Substitutions in an antibody Fv designed against a bacterial monooxygenase

The target was an antibiotic biosynthesis monooxygenase from Roseobacteraceae.

Target sequence, possibly a single domain of the protein: MNEIVIIARIVPEDGQSDLVRAAIEELAFASREEAGNKGYDVFVSPHRRSEFLIHEIWSGAQAIINHGRMSHMVRFKEAVNGKAQISVQKLAKL

Starting Fv, with its heavy (H:) and light (L:) chains each numbered sequentially: VH: QVQLQQSGPRLVRPSQTLSLTCAISGDSINAKGSILSWIRQSPSRGLEWLGRTFGRSSSFNKYAVSVESRITVNPDTSRNQFTLQLNSVTPEDTALYYCARVKESDGGSDPIDYWGQGTLVTVSS VL: QSALTQPASVSGSPGQSITISCTGTSSDVGYLYSVHWYQQHPDKAPKVLLYEVSKRPSGVSSRFSGSKSGNTASLTISGLQAEDQADYHCQSITIRGRRVFGGGTKLTVL

In silico complex, binder last:
């Protein structure tokens, strides 16, 4: 049981919601193709259209390190830099 | 105050590429929240969203499934324009083509606030 | 193909009220307030009539009103006038951020 769960919360700045949504969708599509990914699900708030939550499951710490180096992650970071507030929690599945 | 002015051919032969240009005046296509779209209209299909680009980035373009293998939308910030290229056209691509702009504010559900004048494109031999 | 269903045509006499429906799913019309209405006169581009279900842009008459219940949005035109004869299009934005139109409704004023 070495799976690592990530919860990422992304809140776009005003005027950036559709761009940030598009960036998240591209990131999710590519991230699901990574060998160490066990799940990558994107949610939008039912009450606040400009709030996204990503639930990620990774096979271990090395998978997360590899993920951080992928071109789709670099592109995502560049696309949303200064356009969204992002918080990340690493969790262990019980 | 904002105006979208379209240009491009009215007749295109089957298998060729349809190219249209939309020039914006009164605002920058690079303005915060700008979403730049192409829409077409025909009697049989009504209004059909074809795709969009962002004024600040073309990296995340999105296209309708029906045309995604044949369509490209490109912004040109230096000329304050954006283009549609639709490859390998058939008579089913005959339609009135509109460019359109959304200016996103809070929440990402804004209406299309400006439309071009429309270009009737006929695909015929 | 359009994901939203509108009646193909509606007619009314001057002074009457008419309603045009726009039916989608919980993922578009039923999701938040993402429904817009556009009016299109012959040989003209569409222009926004109502946005976010019921909001009117500056310059749009209060005779035009909108509502939504479940997965169906409605445009109501009261005090029908000859110049209201036009095509009316609904648009929704899906939960995935895609824009979808209805098939359009031709309003005839008799």
């Amino acid at each position: 049981m070495n799976e690592i769960v990530i919860i990422a919360r992304i809140v776009p700045e005003d005027g950036q919601s559709d761009l940030v949504r598009a960036a998240i969708e591209e990131l999710a599509f590519a991230s699901r193709e990574e060998a160490g990914n066990k799940g990558y699900d994107v949610f939008v708030s039912p009450h606040r259209r400009s709030e996204f939550l990503i639930h990620e499951i990774w096979s271990g710490a090395q998978a997360i390190i590899n993920h951080g180096r992928m071109s789709h992650m670099v592109r995502f970071k560049e696309a949303v830099n200064g356009k969204a507030q992002i918080s990340v929690q690493k969790l262990a599945k019980l | 105050q904002v105006q979208l002015q379209q240009s491009g051919p009215r007749l295109v032969r089957p298998s060729q590429t349809l190219s249209l240009t939309c020039a914006i005046s009164g605002d920058s296509i690079n303005a915060k929240g700008s979403i730049l779209s192409w829409i077409r209209q025909s009697p049989s299909r009504g209004l059909e969203w074809l795709g969009r680009t962002f004024g600040r980035s073309s990296s995340f373009n999105k296209y309708a499934v029906s045309v995604e293998s044949r369509i490209t939308v490109n912004p040109d910030t230096s000329r304050n324009q954006f283009t549609l290229q639709l490859n390998s056209v058939t008579p089913e691509d005959t339609a009135l083509y509109y460019c359109a702009r959304v200016k996103e504010s809070d929440g990402g559900s804004d209406p299309i606030d400006y439309w071009g004048q429309g270009t009737l494109v006929t695909v015929s031999s | 193909q359009s994901a939203l269903t509108q009646p193909a045509s509606v007619s009314g006499s001057p002074g009457q009220s008419i309603t045009i429906s726009c039916t989608g799913t919980s993922s578009d019309v039923g999701y938040l307030y993402s429904v817009h209405w556009y009016q299109q006169h012959p040989d003209k581009a569409p222009k926004v009539l109502l946005y976010e279900v019921s909001k009117r842009p500056s310059g749009v008459s209060s005779r035009f009103s909108g509502s939504k219940s479940g997965n169906t949005a409605s445009l109501t035109i009261s005090g029908l006038q000859a110049e209201d004869q036009a095509d009316y299009h609904c648009q929704s934005i899906t939960i995935r951020g895609r824009r979808v139109f209805g098939g359009g409704t031709k309003l005839t004023v008799l």

All structures and outcomes described here were computed by structure prediction, and none was measured in an experiment.

The substitution H:E104->N was predicted to be unfavorable for binding. In the starting design, this CDR-H3 glutamate lay against target G15, S17 and D18, with hydrogen bonds to the S17 side chain and to the backbone of S17 and D18. With asparagine, the Fv could not be placed reliably on the target, so its new contacts were unknown. Asparagine is shorter and uncharged, and it probably could not replace a carboxylate reaching toward backbone NH groups, even though it removed a negative charge near target D18. The starting design remained the parent sequence, the best so far and the basis for the next variant.

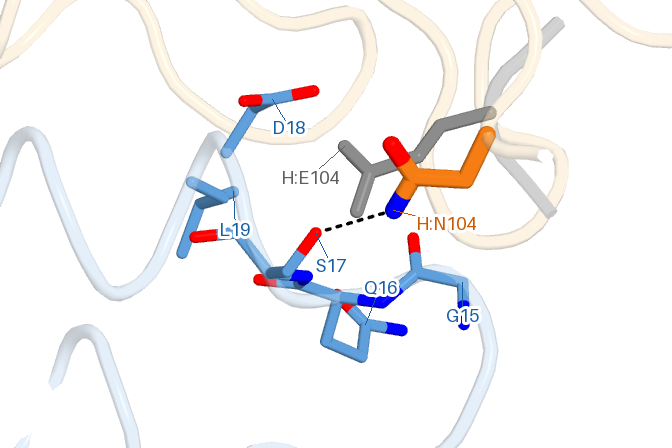
H:E104->N beside target G15 through L19, with the old side chain in gray, the new one in orange and target residues in blue. The close-ups each come from a single predicted structure, whose polar contacts are dashed; the discussion ignores those that don't recur across predictions.

For H:K32->H, the computation gave weaker binding to the target. The lysine, in CDR-H1, had donated a hydrogen bond to the backbone of target D14, whereas the histidine variant yielded no dependable model of the complex. Histidine has less reach than lysine and is mostly uncharged at neutral pH, so it may have been a poorer partner for this acidic loop. The lysine was kept.

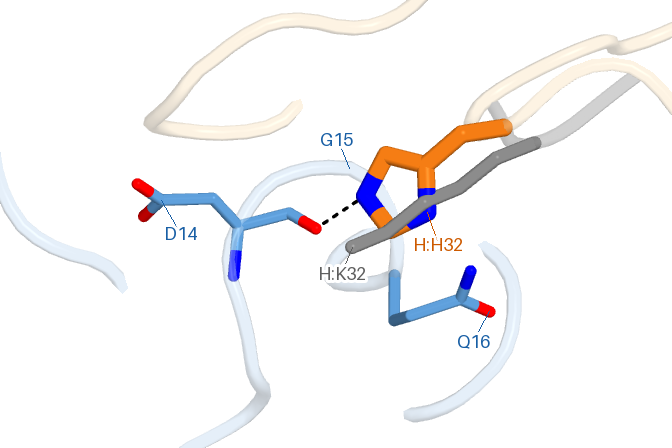
H:K32->H with target D14, G15 and Q16.

Once H:S59->R was introduced, the Fv was predicted to bind the target more tightly. The CDR-H2 serine had made no consistent contact. Arginine reached across to form a salt bridge with target E26, hydrogen-bonded to the backbone of target R75 and rested against that residue. This brought like charges together, but the benefit of engaging these helical residues apparently outweighed the repulsion. The variant became the parent sequence.

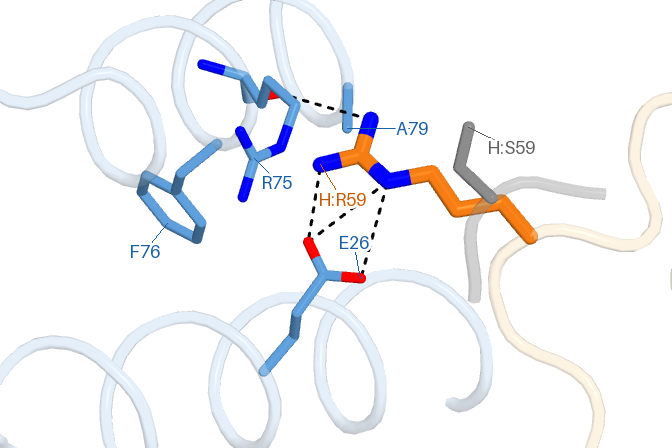
H:S59->R with target E26, R75, F76 and A79.

H:E104->Y was unfavorable for binding in the prediction. Tyrosine lay against target G15 and hydrogen-bonded to its backbone, but the glutamate's bonds to target S17 and D18 were gone, and the Fv shifted. In the new position H:K32 met target G15, H:F54 met target A22, and H:S105 hydrogen-bonded to target D18. Meanwhile H:R52 lost its salt bridge to target D18, and L:Y31 and L:L32 came away from target V44 and H47, respectively. The bulky ring seemed to have traded a well-matched polar network for less useful contacts, and it was not retained.

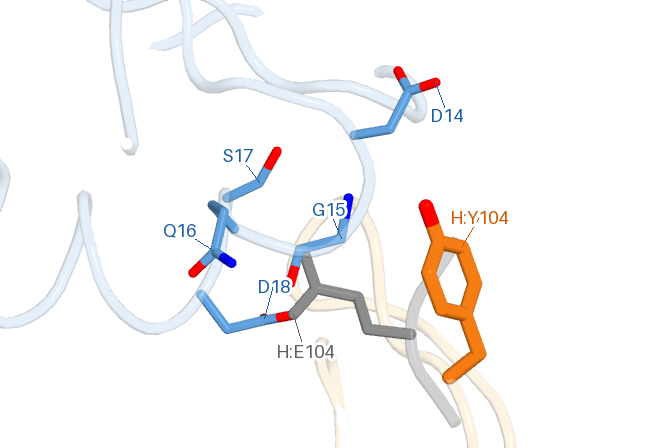
H:E104->Y with target residues D14 through D18.

The computed result for H:K32->Y/H:G107->T was far weaker binding. In the parent sequence, H:K32 now only grazed target D14 and Q16, while the backbone of H:G107 in CDR-H3 hydrogen-bonded to target S50. The variant had no trustworthy bound structure. A branched threonine could have distorted a loop that relied on glycine, or the tyrosine could have fitted poorly, but the two effects could not be separated. Both substitutions were dropped.

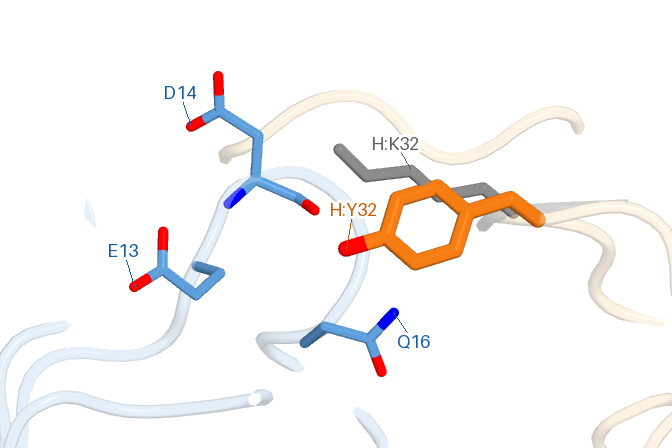
H:K32->Y laid onto the pose of the parent sequence, near target E13, D14 and Q16.

With H:F54->Y in place, the Fv was expected to bind far more loosely. This CDR-H2 phenylalanine had rested on target D18 and L19, on the face of a helix. Tyrosine added only a hydroxyl, yet the prediction no longer settled on a binding arrangement. One plausible reading was that the site offered neither room nor a hydrogen-bond partner for a polar group at the tip of the ring. Phenylalanine stayed.

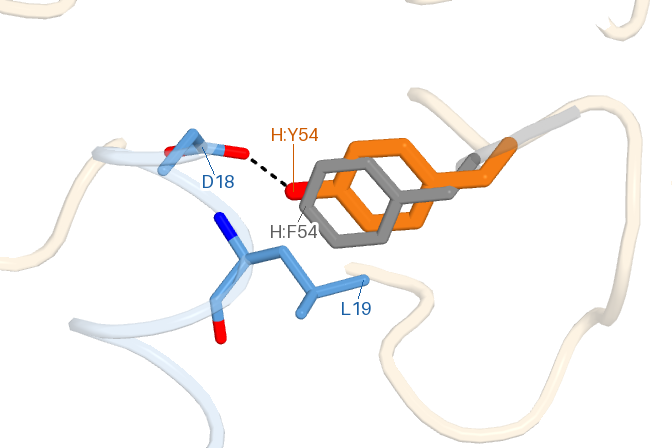
H:F54->Y with target D18 and L19.

H:F54->H/H:R56->N was predicted to be strongly unfavorable for binding. Histidine still touched target L19 and exchanged the packing against target D18 for a hydrogen bond, while H:F60 gained contact with target L19. Position H:56, also in CDR-H2, had no persistent contact as either arginine or asparagine. The new hydrogen bond may have been poor compensation for a nonpolar ring, although an indirect effect of losing the arginine could not be excluded. The parent sequence was unchanged.

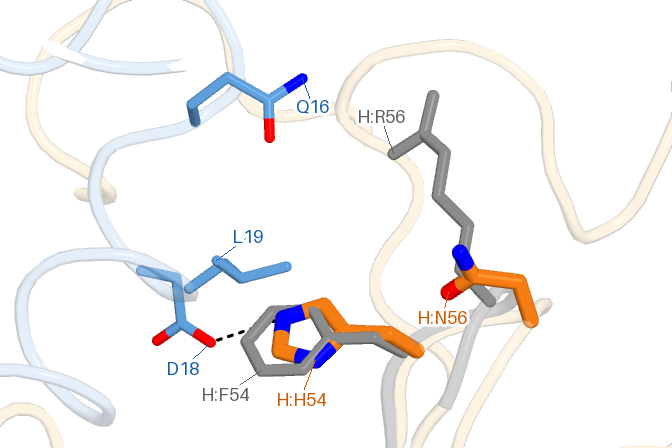
H:F54->H/H:R56->N with target Q16, D18 and L19.

For H:D106->G/L:L32->G, tighter binding to the target was computed. The CDR-H3 aspartate had held its negative charge close to target D14. Glycine removed that charge, and its backbone hydrogen-bonded to target D14 and S17. In CDR-L1, the leucine had lain against target P46 and H47, whereas glycine only brushed P46, and neighboring L:Y31 lost contact with target V44. Relief of repulsion and the new backbone bonds offered a reasonable explanation, but neither substitution was tested alone, so the gain belonged to the pair. Both entered the parent sequence.

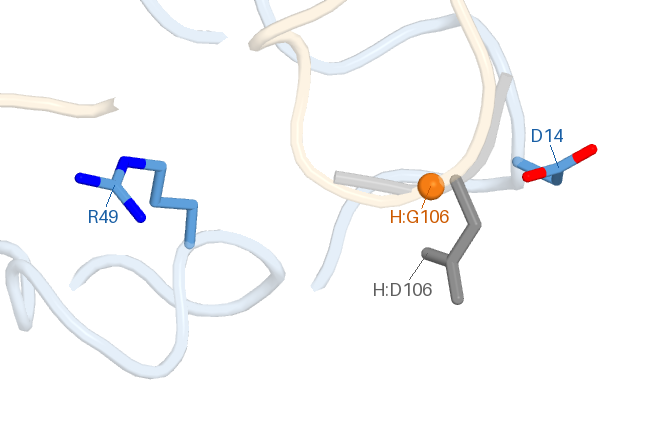
H:D106->G with target D14 and R49.

Once H:E104->S was made, the modelled Fv bound the target much more loosely. The glutamate had still been nestled against target G15 and S17 and hydrogen-bonded to S17 and D18, and no reliable complex emerged with serine. Serine can form hydrogen bonds, but the results with asparagine, tyrosine and serine together suggested that this site favored a carboxylate at glutamate's reach. The variant was set aside.

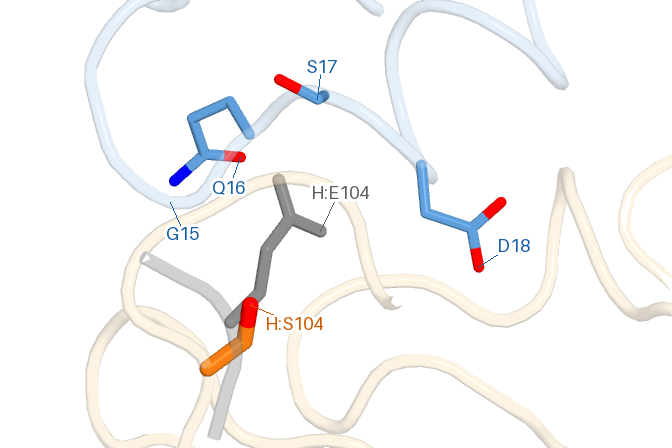
H:E104->S laid onto the pose of the parent sequence, with target G15 through D18.

H:G108->L/L:G97->Q was computed to be highly unfavorable for binding. H:G108 in CDR-H3 had made only glancing contact with target S17, as had L:G97 in CDR-L3 with target R21. The variant's placement was uncertain, and these slight contacts did not by themselves explain so large a loss. Either glycine might have provided clearance or a backbone conformation that a larger residue could not. Both glycines were retained.

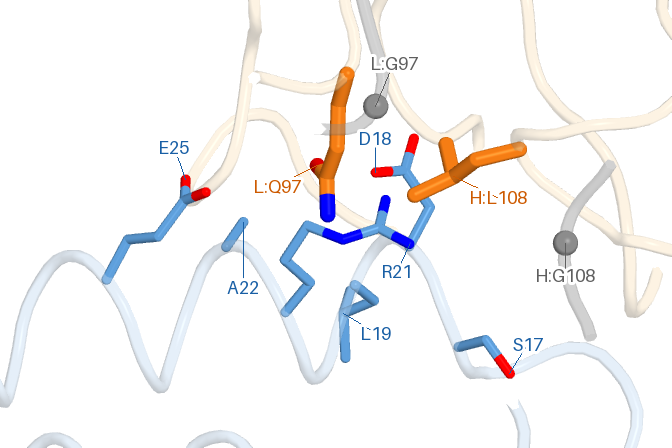
H:G108->L/L:G97->Q laid onto the pose of the parent sequence, near target S17, D18, R21 and E25.

The prediction for H:F54->V was far weaker binding. The phenylalanine ring had covered target D18 and L19, and without it the Fv could not be positioned with confidence. Valine is nonpolar but short and branched, so hydrophobicity alone appeared insufficient. Taken with the tyrosine and histidine variants, this pointed to a need for a large, flat side chain without polar groups. Valine was not carried forward.

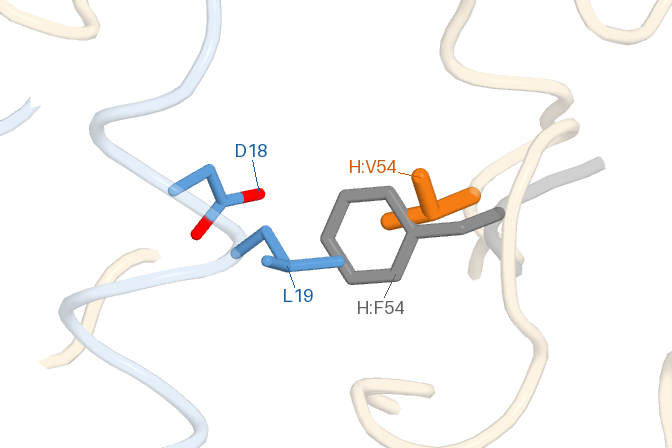
H:F54->V laid onto the pose of the parent sequence, beside target D18 and L19.

With H:I35->Y/H:F60->Y introduced, the Fv was predicted to hold the target far more loosely. H:I35 in CDR-H1 had leaned on target D18, and H:F60 in CDR-H2 had sat on a patch formed by target A22, A23, E26 and A79. The resulting model was too uncertain to show what either tyrosine did. Extra bulk at H:35 or a hydroxyl on the alanine-rich patch could each have been responsible. Neither substitution was kept.

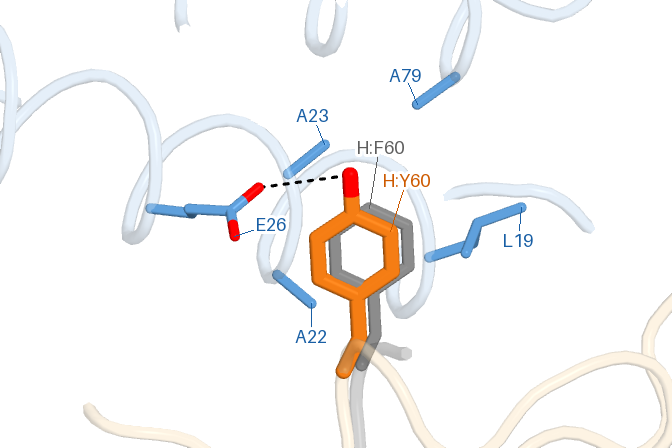
H:F60->Y with target L19, A22, A23, E26 and A79.

H:R59->I was predicted to be unfavorable for binding. Isoleucine only skimmed target E26 and R75, giving up the arginine's salt bridge, backbone hydrogen bond and packing. A branched hydrocarbon was probably ill suited to a place beside these charged residues. Arginine remained in the parent sequence.

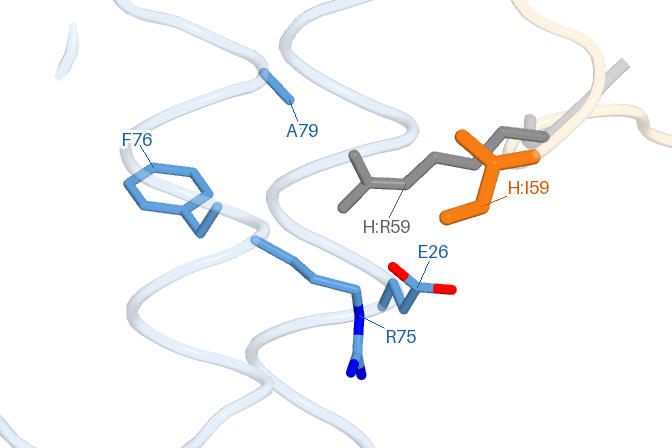
H:R59->I with target E26, R75, F76 and A79.

For L:Y31->F, the computation indicated tighter binding. In the parent sequence this CDR-L1 tyrosine contacted only target P46, whereas phenylalanine lay along target V44, S45 and P46. Elsewhere, L:Y33 came to rest against target R48, and H:E104 gained a hydrogen bond to the backbone of target Q16. Removing the hydroxyl probably let the ring settle closer without the cost of burying a polar group. This variant became the parent sequence.

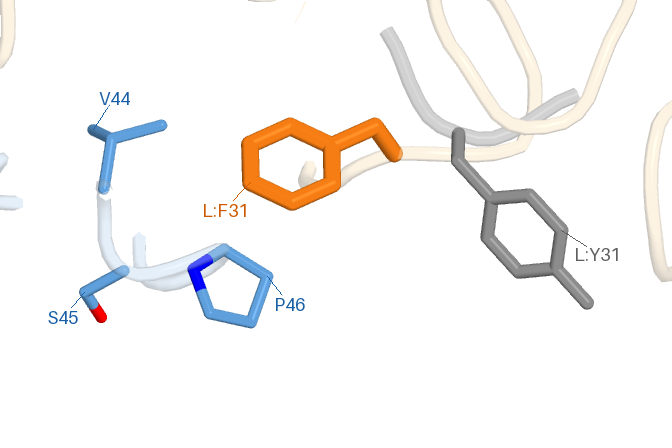
L:Y31->F with target V44, S45 and P46.

Once H:R59->Q was made, the Fv was expected to bind about as before. Glutamine made only marginal contact with target E26 and lost the arginine's interactions with target R75, so the contacts did not explain the unchanged outcome. Since serine and isoleucine had both fared worse than arginine, albeit in earlier backgrounds, a long polar side chain may have mattered more than the salt bridge itself. With no advantage to glutamine, arginine was kept.

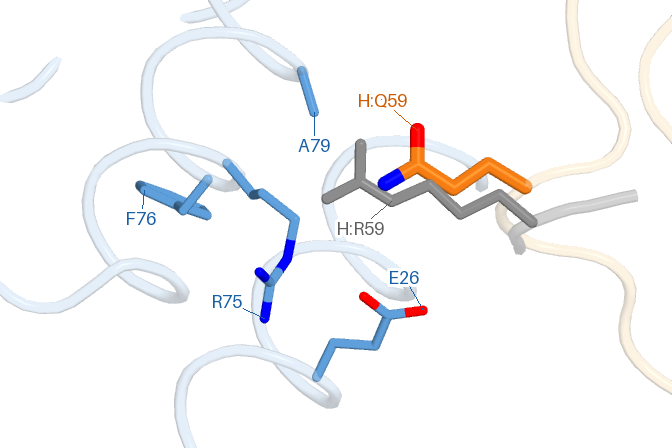
H:R59->Q with target E26, R75, F76 and A79.

L:F31->V/L:Y33->E was modelled as unfavorable for binding. Valine kept contact with target P46 but no longer reached V44 or S45. Glutamate, also in CDR-L1, made no lasting contact where the tyrosine had lain against target R48, so offering an opposite charge did not produce a salt bridge. The loss of either aromatic ring could have contributed, and the parent sequence stood.

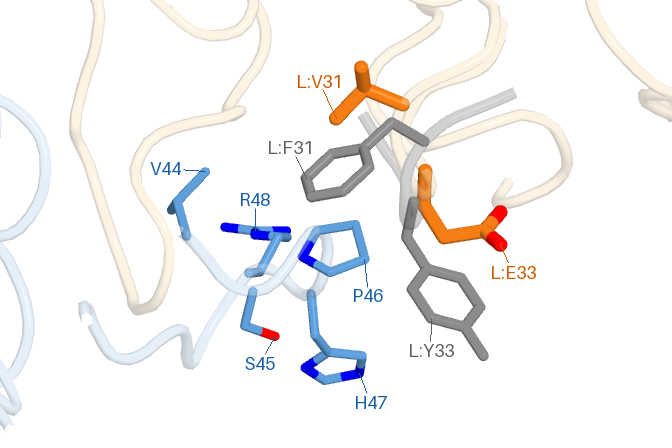
L:F31->V/L:Y33->E with target residues V44 through R48.

The best design overall carried H:S59->R/H:D106->G/L:Y31->F/L:L32->G. It was predicted to bind far better than the starting design, and its interface was modelled with confidence.

Final sequence: VH: QVQLQQSGPRLVRPSQTLSLTCAISGDSINAKGSILSWIRQSPSRGLEWLGRTFGRSSRFNKYAVSVESRITVNPDTSRNQFTLQLNSVTPEDTALYYCARVKESGGGSDPIDYWGQGTLVTVSS VL: QSALTQPASVSGSPGQSITISCTGTSSDVGFGYSVHWYQQHPDKAPKVLLYEVSKRPSGVSSRFSGSKSGNTASLTISGLQAEDQADYHCQSITIRGRRVFGGGTKLTVL

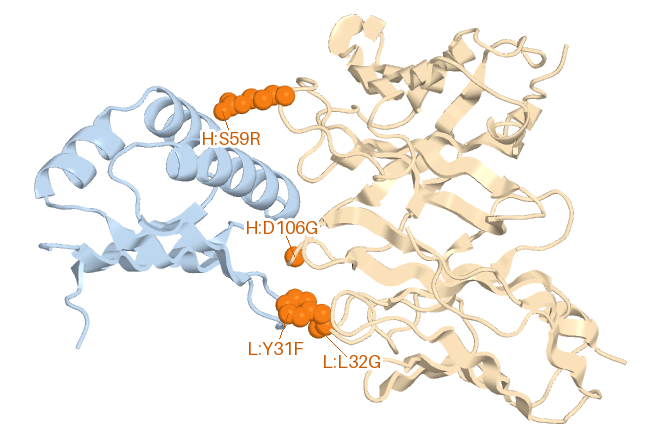
The whole final complex, with the target in pale blue, the Fv in pale orange and the side chains that differ from the start as orange spheres.

Taken together, the predictions favored a binder anchored where the target's D14 to Q16 loop entered a helix. Glutamate was preferred at H:104, hydrogen-bonding to the backbone of target Q16, S17 and D18. Around it in the final model, H:I35 and H:R52 engaged target D18, and farther along the helix the framework residue H:K62 paired with target E25. Nonpolar aromatic rings were favored at H:54, over target D18 and L19, and at L:31, along target V44 to P46. Position H:59 was best served by a long polar side chain near target E26, either arginine or glutamine.

On the less direct evidence of paired substitutions, the predictions also favored keeping H:I35, H:F60 on the alanine-rich patch and L:Y33 against target R48, along with glycines at H:106 to H:108, L:32 and L:97. They argued against replacing H:E104, adding a hydroxyl to the interface phenylalanines or shrinking them, placing isoleucine at H:59 or histidine at H:32, and probably against an acidic side chain facing target D14.